The starting design is a 91-residue minibinder that sits against a ferredoxin family protein, mainly through its first and third helices.

Target sequence: MKIYINEEFCSGCGICIEFCPKKILIPSSSLSKKGVFPPMVNKIEECTECKICELYCSDFAIAVEGDNHE

Starting design: SPPPSGMVMLATLVVVIKIRARKALIDLRDLGAPKEAKKARKELRALGKRASKASKKAKTDEEADAVLADVSGPTLRVNRRVFDLLQALAG

On the binder's first helix, Met9, Thr12, Leu13 and Val16 cover a hydrophobic patch formed by target Phe19, Ile52, Leu55 and Tyr56, while Arg20 hydrogen-bonds to the target backbone. The third helix runs from target Leu55 past Phe60 to Asn6 and Phe9. All structures and binding effects described here come from computation, and none has been tested experimentally.

Round 1 changes leucine 76 to phenylalanine and phenylalanine 83 to proline, and the pair is predicted to impair binding. Phe76 keeps the leucine's contacts with target Lys51, Glu54 and Leu55. Pro83 retains target Phe60 but gives up Ala61, Ile62 and Ala63, and binder Gln87 loses its hydrogen bond to target Asn6. Proline may distort the helix, though either substitution could contribute. Neither is kept.

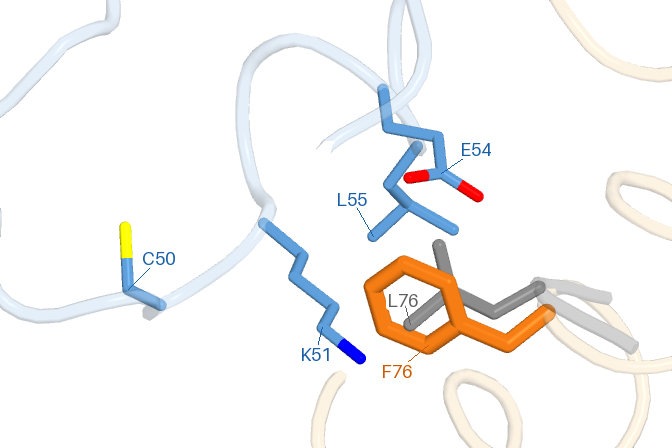
Leucine 76 to phenylalanine beside target Lys51, Glu54 and Leu55, with the old side chain gray, the new one orange and the target blue. Each close-up shows one of several predicted models, with close polar atoms joined by dashes; some don't hold up in repeat predictions, and the text doesn't count them.

Round 2 combines lysine 18 to arginine with valine 82 to isoleucine, and predicted affinity is higher. Position 18 has no steady target contact with either residue. Ile82 meets target Phe60 as valine did, with an extra carbon to offer the ring, while binder Arg20 loses its hydrogen bond to the target's Glu54 backbone. These contacts do not clearly explain the gain. Both substitutions enter the working design.

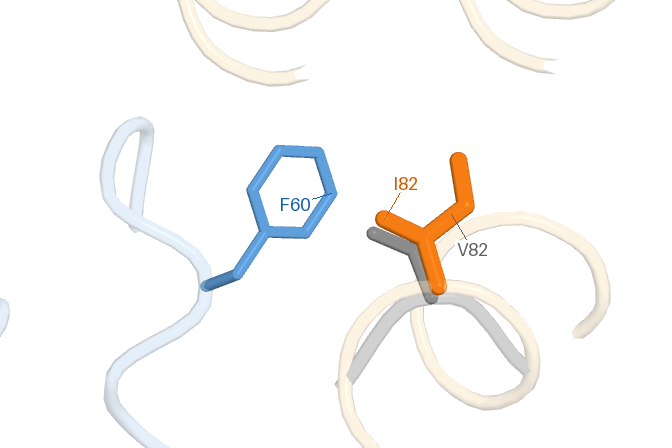
Valine 82 to isoleucine beside target Phe60.

In round 3, arginine 20 to glutamine is predicted to be advantageous. The shorter, neutral amide preserves the hydrogen bonds to the backbone of target Leu55 and Cys57, and touches Ser58 as well as Phe60. Binder Leu44 and Asn79 now reach target Phe60, while binder Phe83 leaves it. Glutamine may satisfy the backbone with less bulk and no charge to bury. It joins the working design.

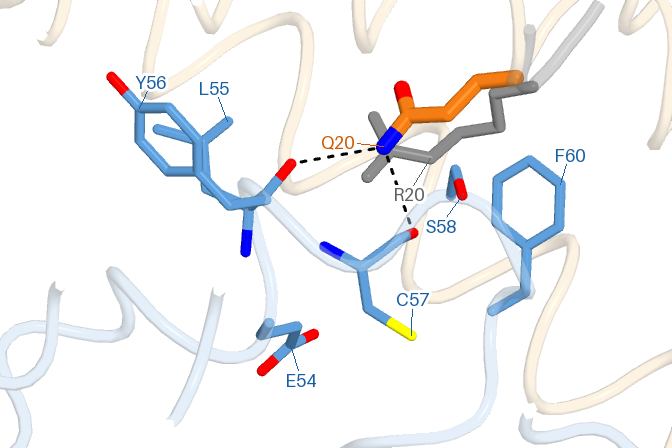
Arginine 20 to glutamine beside target Leu55, Cys57, Ser58 and Phe60.

Round 4 takes glutamine 20 to tyrosine, which is predicted to be severely damaging. Tyrosine still hydrogen-bonds to the target backbone, now at Glu54 and Leu55, and lies against Cys57, Ser58 and Phe60. Binder Asn79 gains a bond to the target's Glu54 backbone, but Leu44 loses target Phe60. A rigid ring probably fits this site poorly despite its contacts, so Gln20 stays.

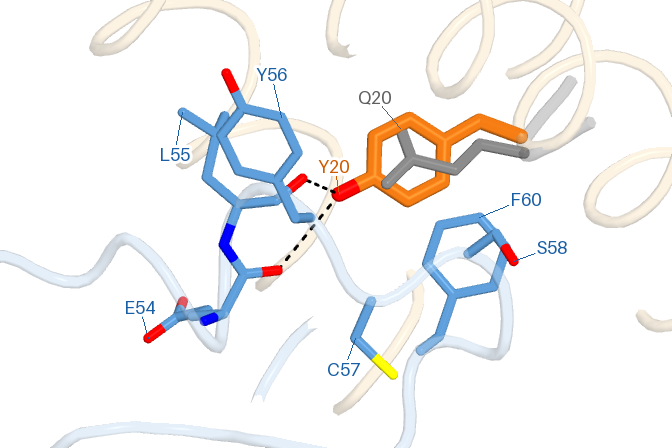
Glutamine 20 to tyrosine beside target residues Glu54 through Ser58, and Phe60.

Glutamine 87 to tyrosine, in round 5, is predicted to be tolerated. The glutamine's hydrogen bond to target Asn6 gives way to a glancing contact, suggesting that this bond contributes little. The working design is unchanged.

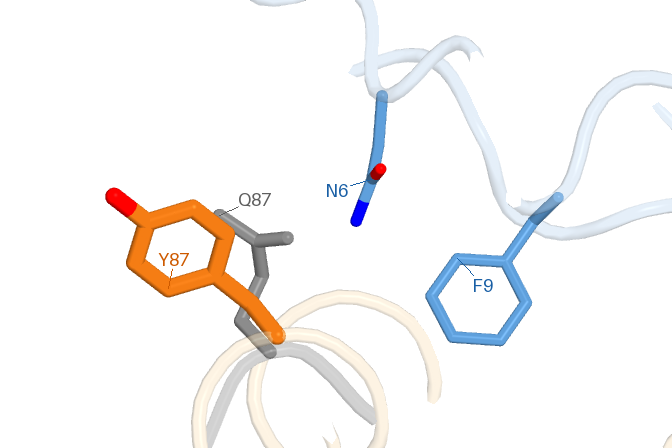
Glutamine 87 to tyrosine near target Asn6 and Phe9.

Round 6 pairs lysine 53 to glutamate with isoleucine 82 to valine, and predicted affinity is about the same. The charge reversal falls at a position without steady target contact, and Val82 still meets target Phe60. Binder Arg80 loses its salt bridge to target Glu54 and its bond to the Val64 backbone, but also escapes the like charge of Lys51, which may compensate. Neither substitution is adopted.

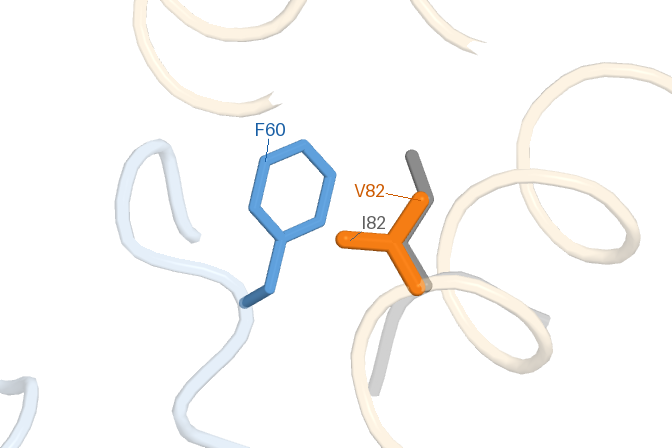
Isoleucine 82 to valine beside target Phe60.

In round 7, alanine 24 to tyrosine is predicted to impair binding. Both residues rest against target Phe60, and the much larger side chain finds no new partner. The space beside that ring may suit only something small. Ala24 remains.

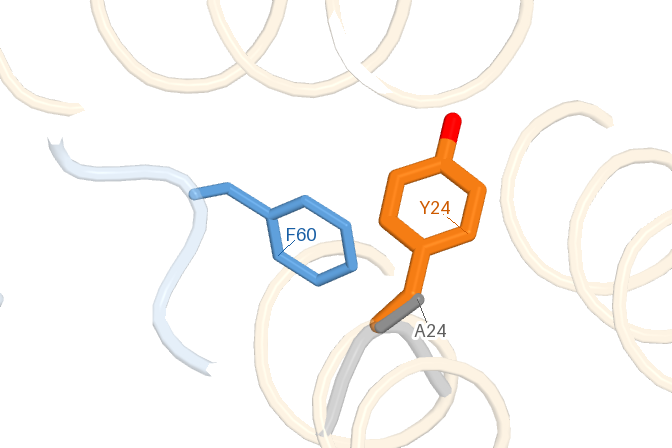
Alanine 24 to tyrosine beside target Phe60.

Serine 55 to tyrosine, in round 8, leaves predicted affinity essentially unchanged. This position on the binder's second helix makes no lasting target contact before or after, so the ring is not carried forward.

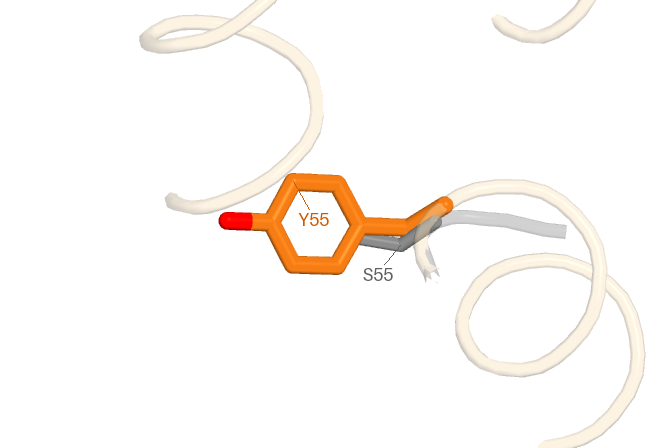
Serine 55 to tyrosine, with no target residue close enough to draw.

Round 9 shortens leucine 13 to valine, a substitution predicted to be tolerated. Valine keeps the contacts with target Leu55 and Tyr56, so a smaller aliphatic group seems sufficient for this patch. With no gain, the working design retains Leu13.

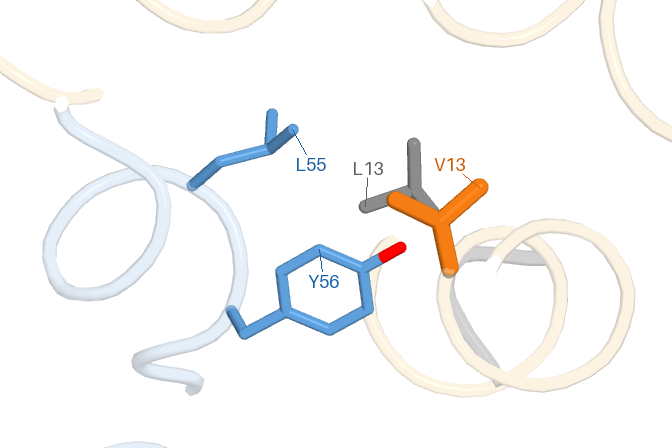
Leucine 13 to valine beside target Leu55 and Tyr56.

Round 10 introduces lysine 23 to serine and phenylalanine 83 to tyrosine, together predicted to be neutral. Serine gives up the lysine's salt bridge with target Asp59 and only grazes Ser58 and Phe60. Tyr83 covers target Ala61, Ile62 and Ala63 just as phenylalanine does. The salt bridge looks dispensable, unless the tyrosine offsets its loss. Both are set aside.

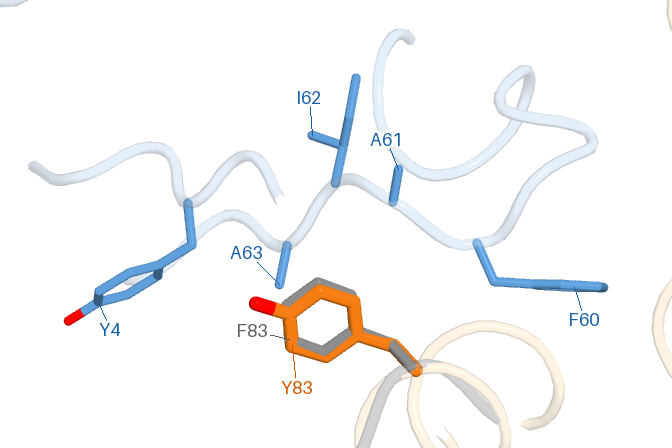
Phenylalanine 83 to tyrosine beside target Tyr4 and Phe60 through Ala63.

With leucine 76 to tyrosine in round 11, predicted affinity is lower. Tyrosine adds a hydrogen bond to target Lys51 and still touches Glu54, but loses Leu55. Nearby contacts shift too: binder Asn79 bonds to the target's Leu55 backbone, and Phe83 replaces Leu44 against target Phe60. Leucine's shape may suit this spot better than a ring, which would also fit round 1. Leu76 is retained.

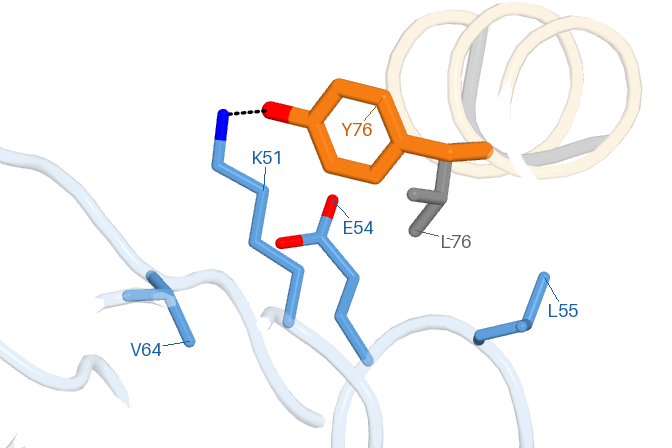
Leucine 76 to tyrosine beside target Lys51, Glu54, Leu55 and Val64.

In round 12, glutamine 87 to threonine is predicted to be tolerated. The smaller polar residue maintains a hydrogen bond to target Asn6, which binder Phe83 now touches as well. The position again appears permissive, and the working design stands.

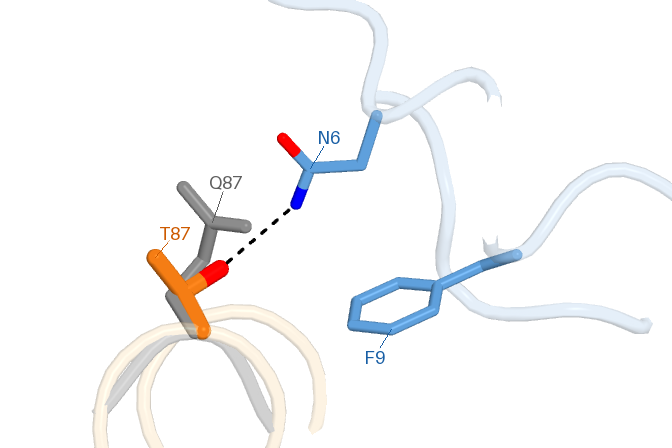
Glutamine 87 to threonine near target Asn6 and Phe9.

Round 13 changes glutamine 20 to threonine and glutamine 87 to histidine, with little effect on predicted affinity. Thr20 keeps target Ser58 and Phe60 but loses the backbone hydrogen bonds, while binder Asn79 picks one up at target Leu55. His87 bonds to target Asn6 and touches Phe9, which binder Leu86 and Ala90 leave. Compensation is possible, but across the variants at position 20, modest size seems to matter more than hydrogen bonding. Neither substitution is kept.

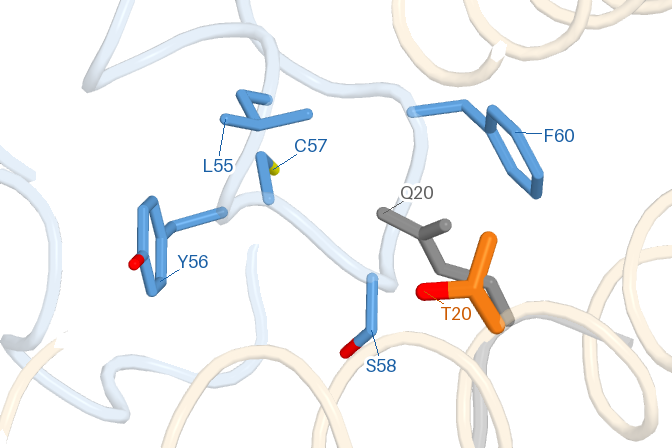
Glutamine 20 to threonine beside target Leu55 through Ser58, and Phe60.

Alanine 24 to phenylalanine and arginine 80 to proline, in round 14, are predicted to be strongly damaging. The complex cannot be modelled with confidence, so the new contacts are unknown. Previously Ala24 touched target Phe60, and Arg80 formed salt bridges with target Glu54 and Glu65. Crowding, as suspected in round 7, and a proline within the helix are both plausible causes. The pair is discarded.

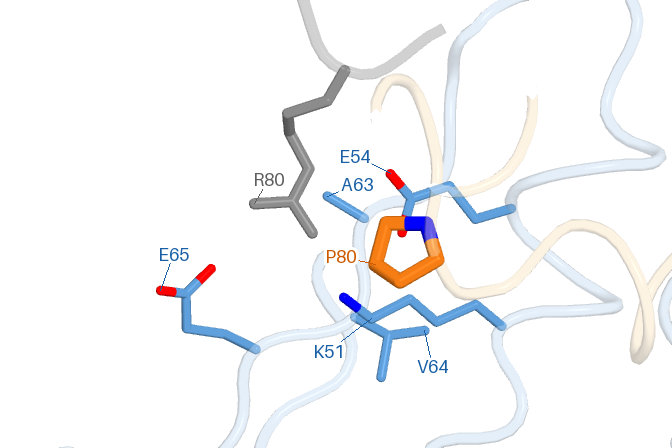
Arginine 80 to proline, laid onto the earlier design's pose, near target Lys51, Glu54, Ala63, Val64 and Glu65.

Round 15 brings threonine 12 to tyrosine and lysine 23 to leucine, which are predicted to be tolerated together. Tyr12 keeps target Phe19 and Tyr56 as partners, while Leu23 forfeits the salt bridge and only brushes target Asp59 and its neighbours. Binder Leu31 reaches target Phe9, and Arg80 loses the same contacts as in round 6. The charge at position 23 again seems optional. The working design takes neither substitution.

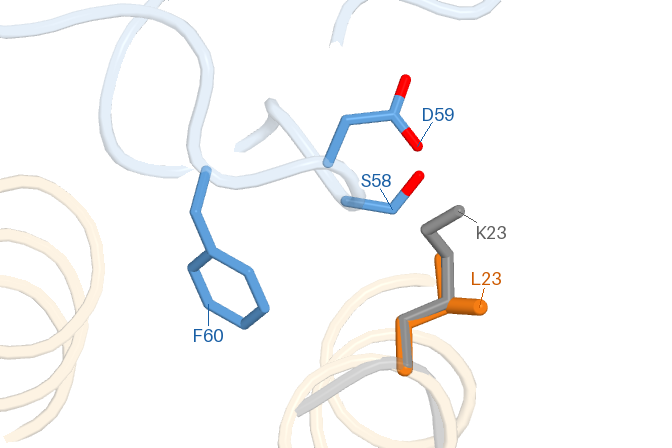
Lysine 23 to leucine near target Ser58, Asp59 and Phe60.

Round 16 tests isoleucine 82 to valine alone, and predicted affinity holds steady. Contact with target Phe60 persists, and binder Arg80 shifts as in round 6. Either branched residue therefore seems adequate here, which cautions against crediting isoleucine alone for round 2. Ile82 stays.

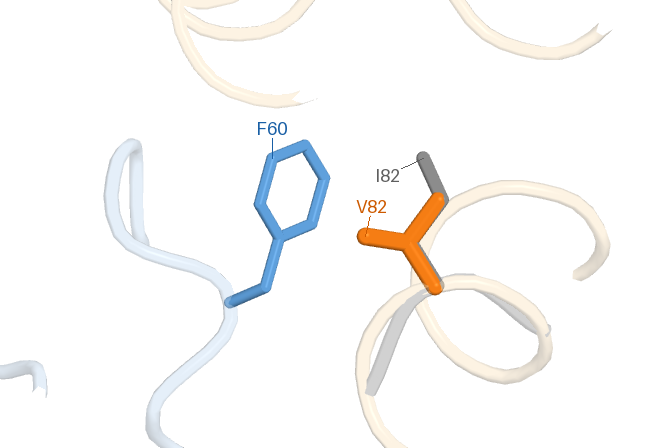
Isoleucine 82 to valine against target Phe60.

In round 17, leucine 44 to aspartate with alanine 90 to isoleucine is predicted to impair binding. Asp44 scarcely reaches target Phe60, whereas Ile90 keeps the alanine's contact with target Phe9. Binder Leu31, Ser72 and Asn79 gain contacts, and Arg80 again loses some. Replacing a hydrophobic neighbour of Phe60 with a charge is a likely cost, though it is not tested separately. Both are dropped.

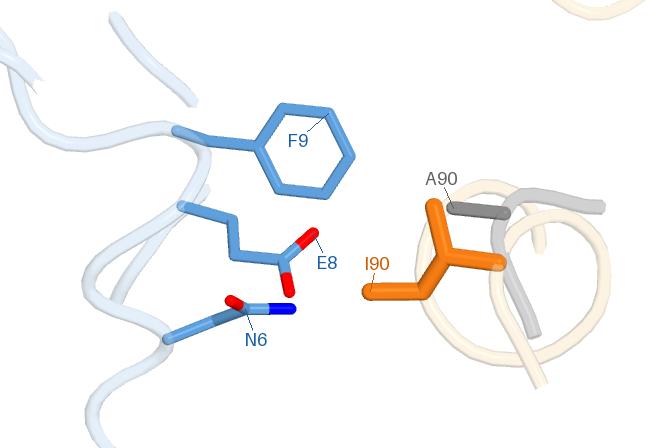
Alanine 90 to isoleucine near target Asn6, Glu8 and Phe9.

Proline 4 to phenylalanine, in round 18, is predicted to be neutral. Either residue in this binder loop lies against target Phe19. Binder Pro3 also reaches that ring and Leu31 touches target Phe9, while Arg80 shifts as before. The extra hydrophobic contact brings no evident net benefit, and Pro4 remains.

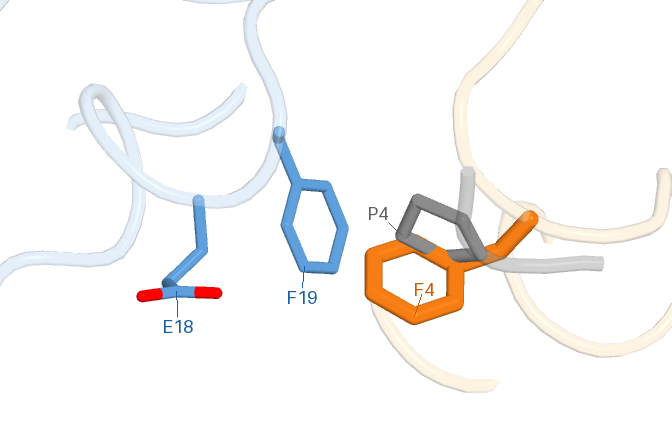
Proline 4 to phenylalanine near target Glu18 and Phe19.

The best design overall is the working design from round 3, carrying lysine 18 to arginine, arginine 20 to glutamine and valine 82 to isoleucine. Its predicted affinity is much higher than that of the starting design, and its interface is modelled with confidence.

Final design: SPPPSGMVMLATLVVVIRIQARKALIDLRDLGAPKEAKKARKELRALGKRASKASKKAKTDEEADAVLADVSGPTLRVNRRIFDLLQALAG

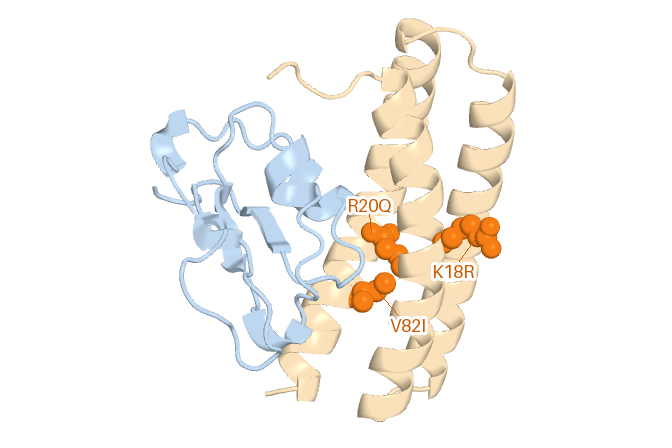
The final complex, with the target pale blue, the binder pale orange and side chains that differ from the start shown as orange spheres.

The predictions favor a binder that surrounds target Phe60 with mostly nonpolar side chains: a small alanine at position 24, valine or isoleucine at 82, and leucines at 44 and 86. At position 20 they favor a modest, neutral residue such as glutamine, facing the target backbone at Leu55 and Cys57. Target Phe19, Leu55 and Tyr56 are covered by binder Met9, Thr12, Leu13, Val16 and Leu76, with leucine preferred at 76, while phenylalanine or tyrosine at 83 lies over target Ala61 through Ala63. The polar contacts of binder positions 23 and 87, and some of those of Arg80, appear negotiable. The predictions argue against aromatic rings at 20, 24 and 76 and, on the less direct evidence of paired substitutions, against a negative charge at 44 or proline within the third helix.